# Binder Side Chains and Predicted Affinity at a Helix-and-Loop Site on PncC

## The site and the starting binder

The target was nicotinamide-nucleotide amidohydrolase PncC from Alphaproteobacteria, possibly a single domain of it. The structures and binding outcomes described here were all computed; none was measured.

The site posed a mixed chemical problem. Its helices offered nonpolar surface at L82, A85, A92 and F95, but charged residues were set among these: E81, E86 and E99 were acidic, and K91 was basic. Loops added P79, Q141 and P142. A binder therefore had to cover greasy surface without leaving charges badly matched.

Target sequence: MHSDLDQTETICIGESLETQATAVLDRAKALGLQMAFAESCTGGLLAGTLTAIPGSSAVVDRCYVTYSNRAKTEMLGVPAELIAAEGAVSKAVSFAMLEGVLERSGADVGLSITGIAGPGGQETEKPVGLVYLAAARRGEQPISERMLFGDAGRTEVRSLSVDRALKLLASILD

Starting binder sequence: YPQFLLDNPYFRRVLAENEAMLRRAREFASKNIKDRGAYARHMKYREMVAASNIREAEARVYAQ

Predicted complex (target, then binder):
Amino acid sequence: MHSDLDQTETICIGESLETQATAVLDRAKALGLQMAFAESCTGGLLAGTLTAIPGSSAVVDRCYVTYSNRAKTEMLGVPAELIAAEGAVSKAVSFAMLEGVLERSGADVGLSITGIAGPGGQETEKPVGLVYLAAARRGEQPISERMLFGDAGRTEVRSLSVDRALKLLASILD
Amino acid sequence: YPQFLLDNPYFRRVLAENEAMLRRAREFASKNIKDRGAYARHMKYREMVAASNIREAEARVYAQ
């Protein structure tokens, strides 16, 4: 019984979302930076993960949950013709969402997430599990990540997207 | 671009793909967007994509 799973399980587990979120918040506090986000497929889960940590209000300003294409245009100024040409799940739209976040919130750091969590929702050459993230500090060149998580389940794709978002935030705060 | 990048087949392909993408983007925008400001905004984001792709390709070659 004692030899079953006790040590192997613990060693194989990576950093929790809570640990990563705490590190991101601590770094933003140390730098005196305010953060804002745009979420689509994650529905507010990134902001929820960060705000679950006590003291997050010092550095988390707002999240735009732009779940519909119309919300992307109305809340963040994403051009409707860009969405028509490239689809909402695209590098171009992730950059437009990011720019909208930074301009409209006035935050120092922005991050956008748009993707296909499933089930369904895939398009030609855009499978379930495709997620684009973009992030930048105000005035700097954005960083983009294109993730292919696969059809891992809706909850899992959303959770993996938050994990990548936290890692991307940690990267631009470094 | 330094010559070792221009000699790299992967980097050349990324350049060519993004030049073609921007050409198609201009064709789409010319056909579908009449307002000059809206045209410029559409092309801004398409150009940002190209620049991002080229930076990623450059970084990948340097990491070899």

The starting binder was a minibinder of 64 residues. Most of its modelled contacts came from helix 3, with F28 on helix 2 and I33 in a loop contributing at the edge. It served as the first working design.

## Around K91 and F95

The first round introduced S52Y on helix 3. S52 had hydrogen-bonded to the target's K91 and rested against F95. Predicted affinity after S52Y stood below that of the working design, which was kept. Y52 still lay against K91 and F95, and it added I143 and a side-chain hydrogen bond to the backbone of S144. However, the hydrogen bond to K91 was gone, as was the neighbouring salt bridge from binder E56 to K91. The new contacts probably did not repay the loss of polar partners for K91.

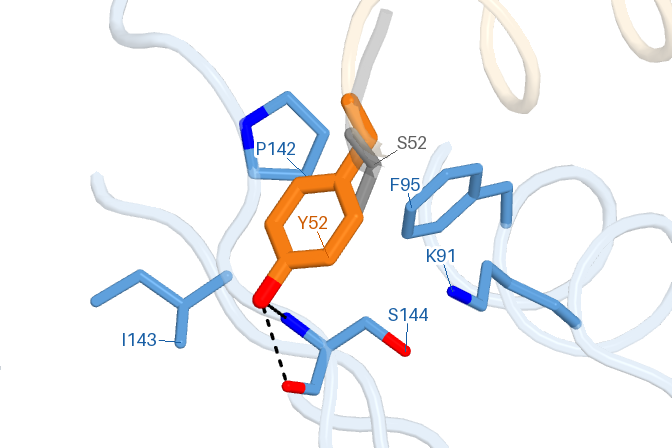
S52Y beside target residues K91, F95, P142, I143 and S144, with the old side chain in gray, the new one in orange and the target's residues in blue. These views use one predicted model apiece and draw its polar contacts as dashes; the text follows the consensus of the predictions, so the two can differ.

The next round carried V49I, also on helix 3. V49 had sat against K91, A92 and F95 of the target. Binding of this binder to the target, given V49I, was predicted to drop sharply, and V49 was retained. The model did not settle on a reliable placement for the variant, so no new contacts could be read. Isoleucine is as nonpolar as valine but larger, and the extra bulk may have been hard to accommodate.

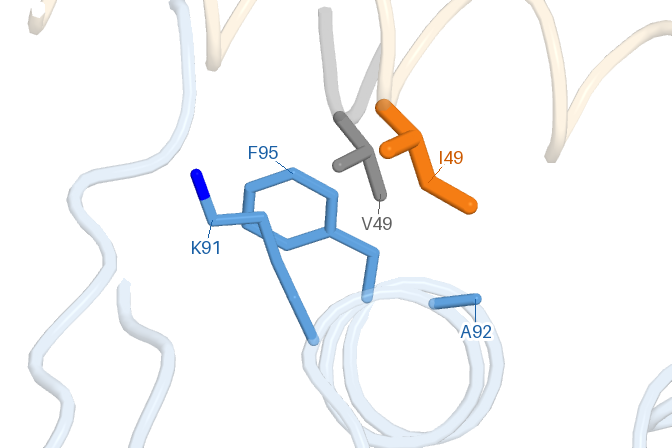
V49I beside target residues K91, A92 and F95.

S52 was then replaced by histidine, S52H, putting a larger, polar ring where the small serine had met K91 and F95. Introduced into the binder, S52H gave a predicted affinity that was heavily compromised, and the working design stood. Again no dependable pose emerged. Size alone is a poor explanation, since the still larger tyrosine had cost less; the contacts leave the difference unexplained.

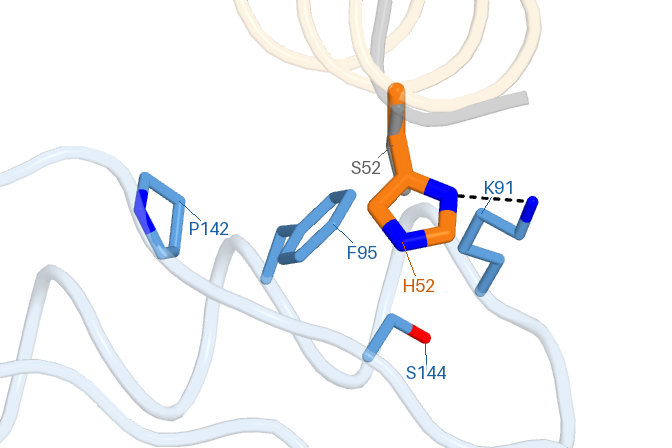
S52H beside target residues K91, F95, P142 and S144.

The same position next received lysine, S52K, in place of the serine that had bonded to K91. With the working design as the baseline, S52K was predicted to lower affinity for the target by a wide margin, and serine stayed. The variant had no trustworthy pose. A likely contributor was charge: lysine would have brought a second positive group close to the target's K91.

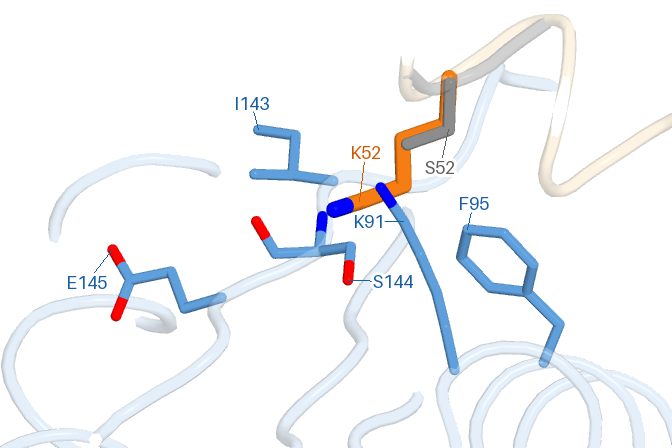
S52K laid onto the earlier design's pose, beside target residues K91, F95, I143, S144 and E145.

## The L82 surface and the P79 loop

This round combined R36P + H42F. R36, near the start of helix 3, had no steady contact with the target, while H42 had rested against L82. The binder with R36P + H42F was predicted to outbind the working design, and both mutations were carried forward. F42 now covered E81 and A85 as well as L82, and binder R46 also reached L82. A larger, nonpolar aromatic ring plausibly suited this surface better than histidine. Even so, the two mutations were not separated, and P36 still touched nothing steadily.

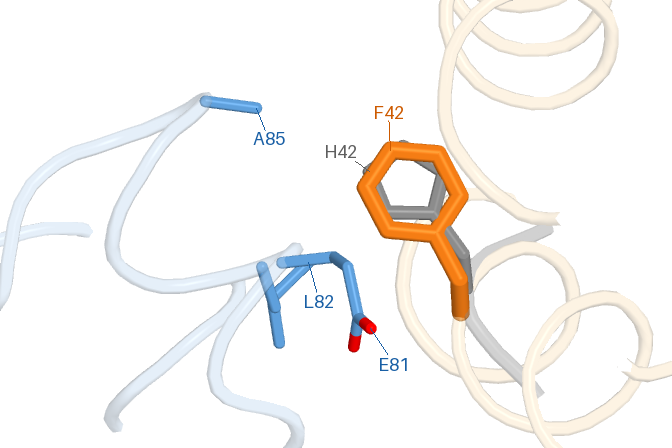
H42F beside target residues E81, L82 and A85.

The following round paired R41V + Y45W. R41 had hydrogen-bonded to the backbone of G77 and lain against P79. Y45 had covered P79, L82, F95, A96 and E99, with a hydrogen bond to E99. With R41V + Y45W in place, the binder appeared in the predictions to underperform the working design badly, so neither mutation was kept. No firm pose was available. Valine cannot supply arginine's side-chain hydrogen bond, and tryptophan is bulkier than tyrosine; either change, or both, could have been responsible.

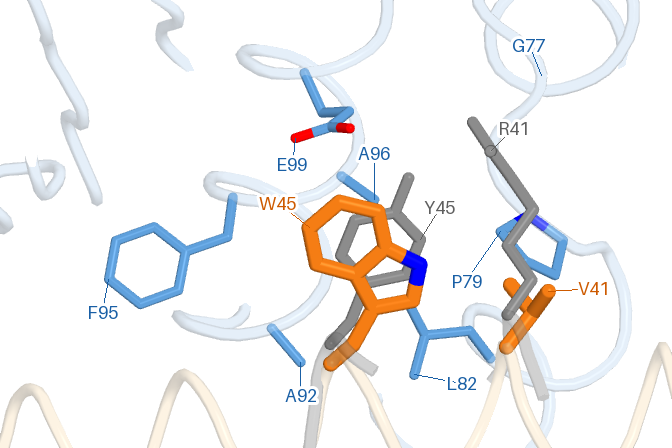
Y45W and R41V beside target residues G77, P79, L82, A92, F95, A96 and E99.

R41 was next changed alone, by R41W, which exchanged a flexible, charged side chain at G77 and P79 for a large aromatic one. Predicted affinity after R41W stood far below that of the working design, and R41 remained. The variant's placement was too uncertain to give contacts. Tryptophan's rigid bulk may have fitted poorly beside this loop.

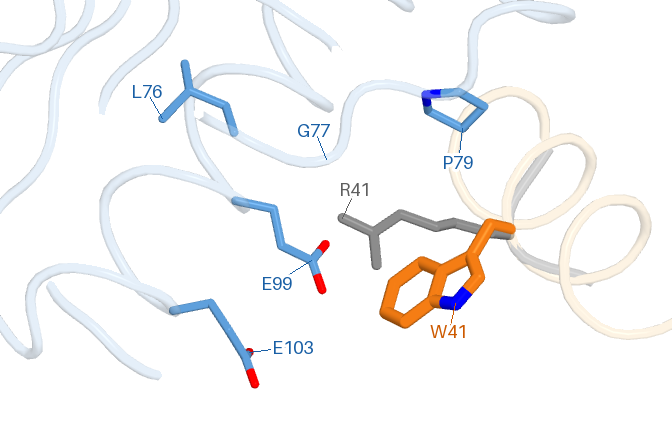
R41W beside target residues L76, G77, P79, E99 and E103.

R41P + S52A came next. R41 still reached G77 and P79, and S52 still joined K91 and F95. Binding of this binder to the target, given R41P + S52A, was predicted to drop steeply, and both mutations were set aside. P41 only grazed P79, A52 kept F95 but not the bond to K91, and binder Y45 lost its hydrogen bond to E99. Proline can disturb a helix, and alanine has no polar side-chain group to offer K91. The pairing hides how much each contributed.

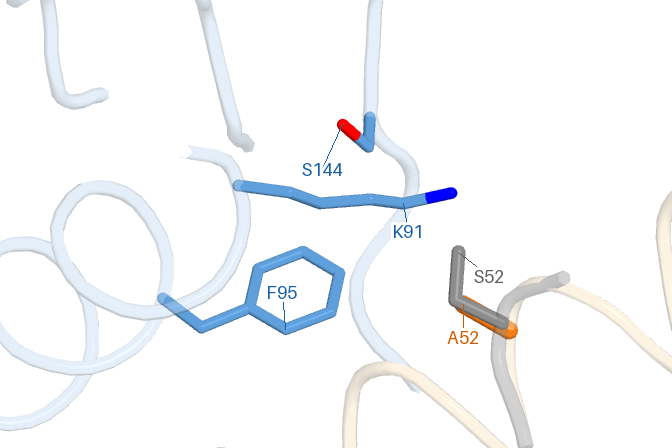
S52A beside target residues K91, F95 and S144.

## Facing E86, P79 and K91

In R46M, an arginine on helix 3 gave way to methionine. R46 had rested against L82 and E86 and formed a salt bridge with E86. Introduced into the binder, R46M gave a predicted affinity that was improved, and M46 was carried forward. It kept contact with L82 and E86 but gave up the salt bridge, while binder F28 gained contact with E81 and A84. A nonpolar side chain may have suited L82 better than a charged one, enough to offset the lost ion pair.

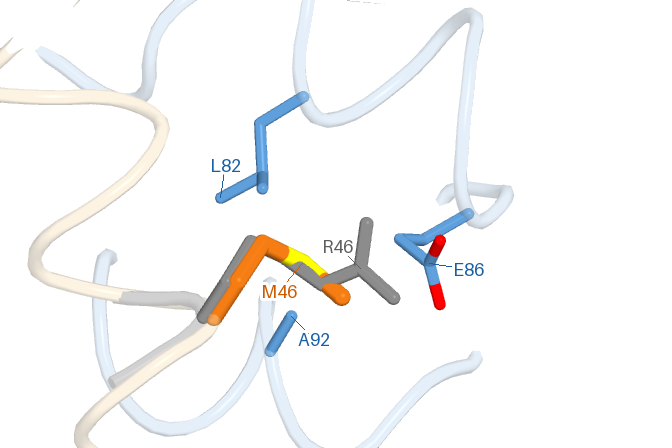
R46M beside target residues L82, E86 and A92.

The next round held R41M + N53S. In the updated working design R41 rested against P79, and N53 hydrogen-bonded to K91. With the working design as the baseline, R41M + N53S was predicted to lower affinity for the target, and neither was adopted. S53 preserved the bond to K91, but M41 made only slight contact with P79, and F28 lost E81 and A84. The weaker hold on P79 may have mattered, although the pair was not split.

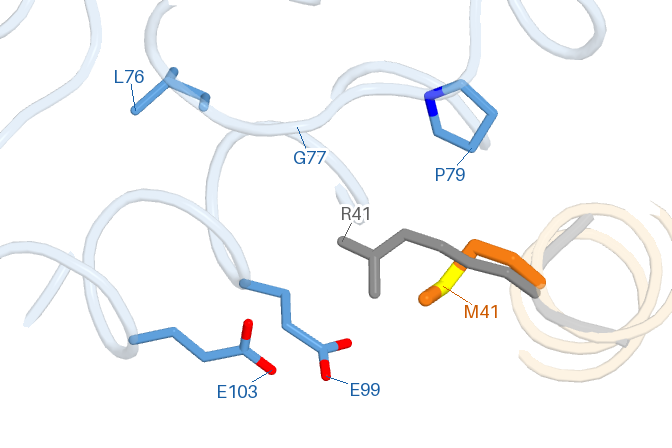
R41M beside target residues L76, G77, P79, E99 and E103.

S52A + N53A then altered two neighbours that had both hydrogen-bonded to K91, S52 also touching F95. The binder with S52A + N53A was predicted to underperform the working design by a large margin, and both original residues stayed. A52 kept F95, A53 had no steady contact, and F28 lost A84. Removing both polar groups probably left K91 poorly satisfied, though the binder's E56 could still pair with it.

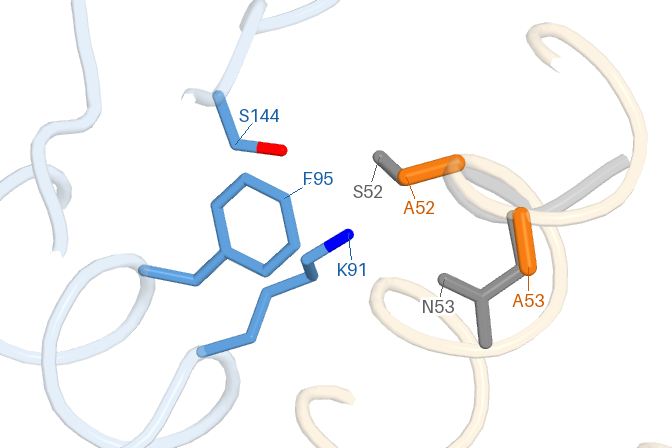
S52A and N53A beside target residues K91, F95 and S144.

## The outward face and the E99 end

G37A + E47R changed two helix 3 residues, neither of which had a steady contact with the target. With G37A + E47R in place, the binder appeared in the predictions to match the working design, which was left unchanged. The replacements made no steady contact either. That fits positions lying away from the interface, where even a reversed charge had little to act on.

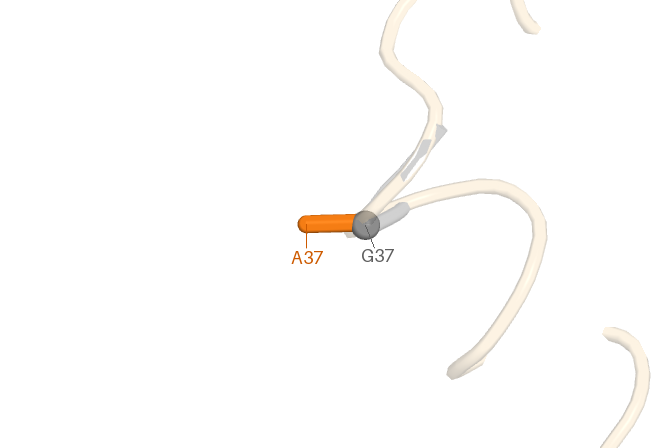
G37A, with no target residue close enough to be drawn.

K44M removed a lysine that had formed a salt bridge with the target's E99. Predicted affinity after K44M stood level with that of the working design, and K44 was kept. M44 had no steady contact, and the hydrogen bond from binder Y45 to E99 also disappeared. The polar links to E99 therefore seemed to contribute little, perhaps because Y45 still had its broad nonpolar contacts.

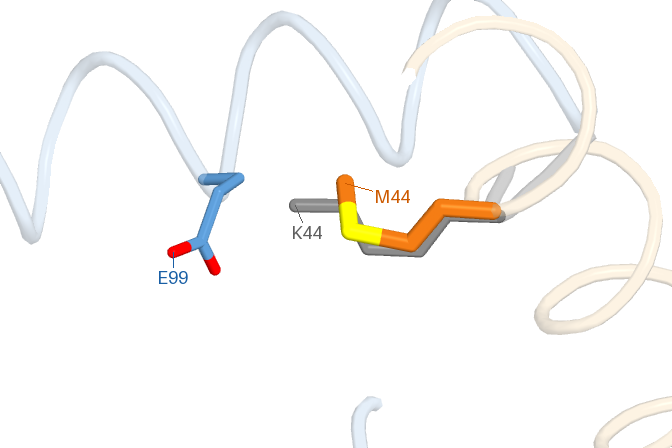
K44M beside target residue E99.

R41Q replaced the arginine at P79 with a shorter, uncharged but still polar side chain. Binding of this binder to the target, given R41Q, was predicted to stay level, and R41 was retained. Q41 continued to rest against P79. Positive charge at this position thus appeared dispensable when that contact was preserved.

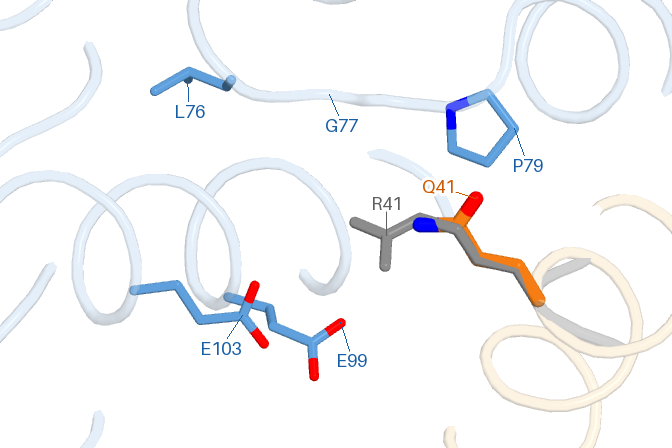
R41Q beside target residues L76, G77, P79, E99 and E103.

## From L82 to the Q141 loop

F42I + N53Q altered the phenylalanine covering E81, L82 and A85 and the asparagine bonded to K91. Introduced into the binder, F42I + N53Q gave a predicted affinity that was severely compromised, and neither was kept. I42 touched P79, E81 and L82 but lost A85; Q53 lay against K91 without the hydrogen bond. F28 lost E81 and A84, and M46 lost L82. Isoleucine lacks the aromatic ring's breadth, and the longer glutamine may have met K91 less well, but their shares cannot be separated.

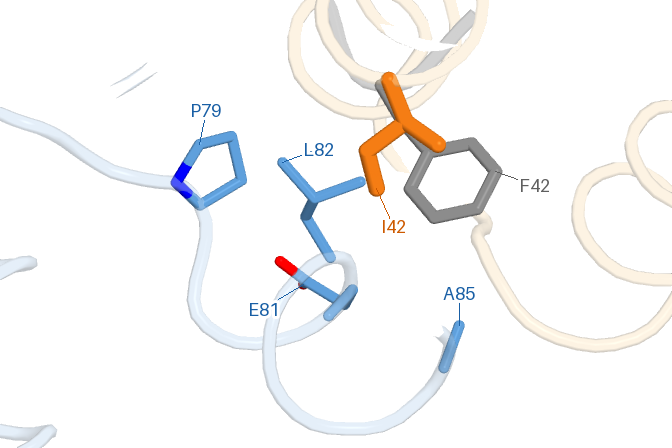
F42I beside target residues P79, E81, L82 and A85.

M46Y tested an aromatic side chain with a hydroxyl where methionine had rested against L82 and E86. With the working design as the baseline, M46Y was predicted to keep affinity for the target unchanged, so M46 stayed. Y46 held both contacts and added a hydrogen bond to E86. That bond brought no predicted gain, and the contacts do not show why.

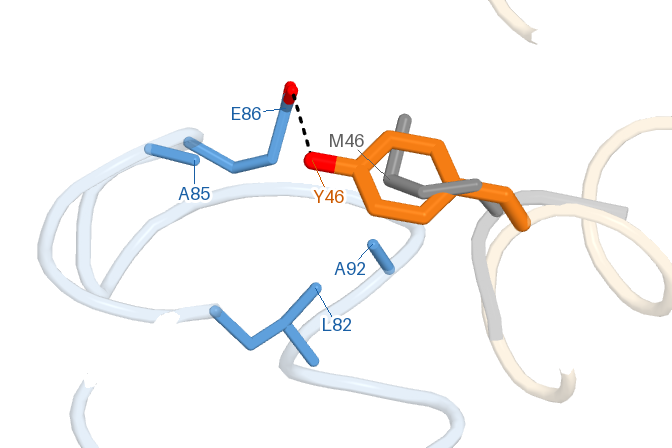
M46Y beside target residues L82, A85, E86 and A92.

M48T + R55Y followed. M48 had rested against F95, while R55 had hydrogen-bonded to Q141 and to the backbone of P142. The binder with M48T + R55Y was predicted to underperform the working design, and the original pair remained. T48 still touched F95, but Y55 had no steady contact. The lost polar links to the loop are the clearest difference, though threonine's smaller nonpolar surface may also have counted.

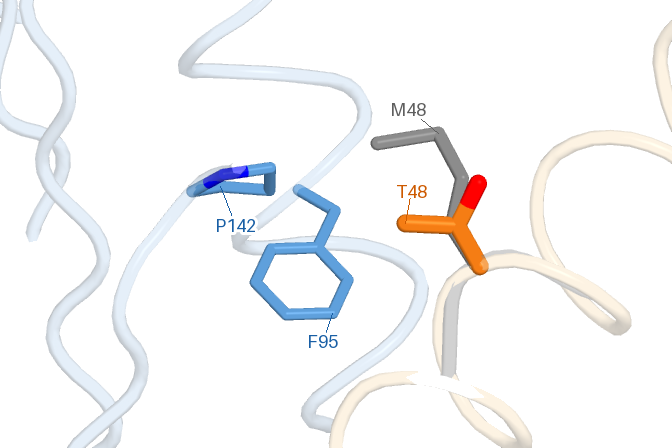
M48T beside target residues F95 and P142.

F28V + M48I changed the helix 2 phenylalanine that covered E81, A84 and A85, together with the methionine on F95. With F28V + M48I in place, the binder appeared in the predictions to fall short of the working design, and neither was adopted. V28 made only marginal contact with A85, whereas I48 still rested against F95. The smaller valine probably covered too little surface, but M48I was not tested apart from it.

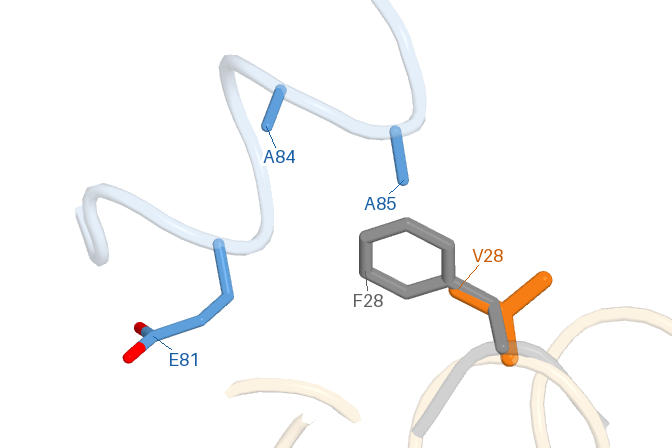
F28V beside target residues E81, A84 and A85.

R41A + E56F changed the arginine resting against P79 and the glutamate forming a salt bridge with K91. Predicted affinity after R41A + E56F stood far below that of the working design, which was retained. A41 just brushed P79, F56 had no steady contact, and F28 lost A84. Phenylalanine cannot replace glutamate's negative charge opposite K91, a plausible part of the loss, with the shorter alanine perhaps adding to it.

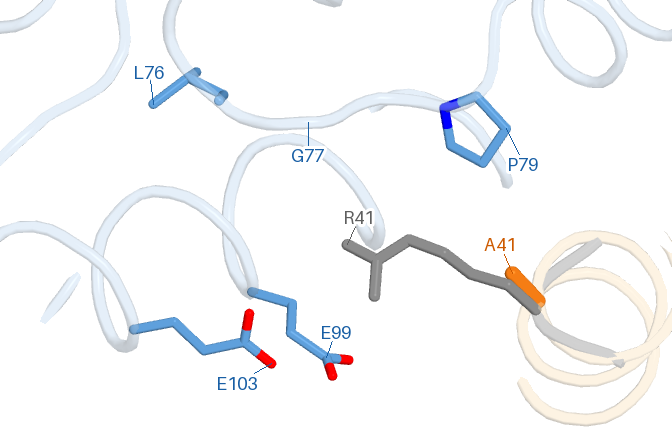
R41A beside target residues L76, G77, P79, E99 and E103.

## The final complex

The best design overall was the starting binder with R36P + H42F + R46M. It was predicted to bind far better than the start, with a confidently modelled interface.

Final binder sequence: YPQFLLDNPYFRRVLAENEAMLRRAREFASKNIKDPGAYARFMKYMEMVAASNIREAEARVYAQ

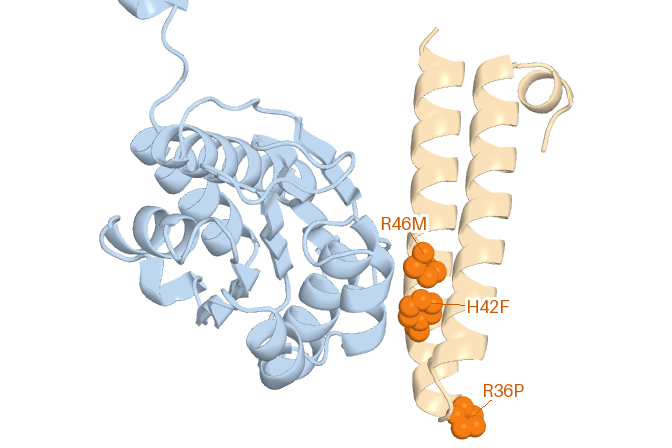
The whole final complex, with the target in pale blue, the binder in pale orange and the side chains that differ from the start as orange spheres.

## What this target wants from a binder

The predictions favored a helix with a nonpolar centre and selected polar contacts around it. Against E81, L82 and A85, they favored phenylalanine at position 42, although its gain arrived with R36P and its replacement by isoleucine was tested with N53Q. Position 46 suited methionine or tyrosine over arginine, so a salt bridge to E86 was not essential. F28 appeared worth keeping as a broad side contact, with the caveat that valine there was tested only alongside M48I.

Near K91, the predictions favored the small, polar serine at position 52: tyrosine, histidine and lysine all cost affinity on their own. Valine at 49 was preferred to isoleucine. N53 and E56 also seemed useful partners for K91, but their replacements were always tested in company.

At position 41, arginine and glutamine were equivalent, while tryptophan was strongly disfavored; valine, proline, methionine and alanine appeared only in losing pairs. Y45 and R55 are best treated as probable assets, since neither was changed alone. The salt bridge from K44 to E99 looked dispensable. Overall, the predictions advise against added bulk at 49, added positive charge at 52 and the loss of several polar partners of K91 at once.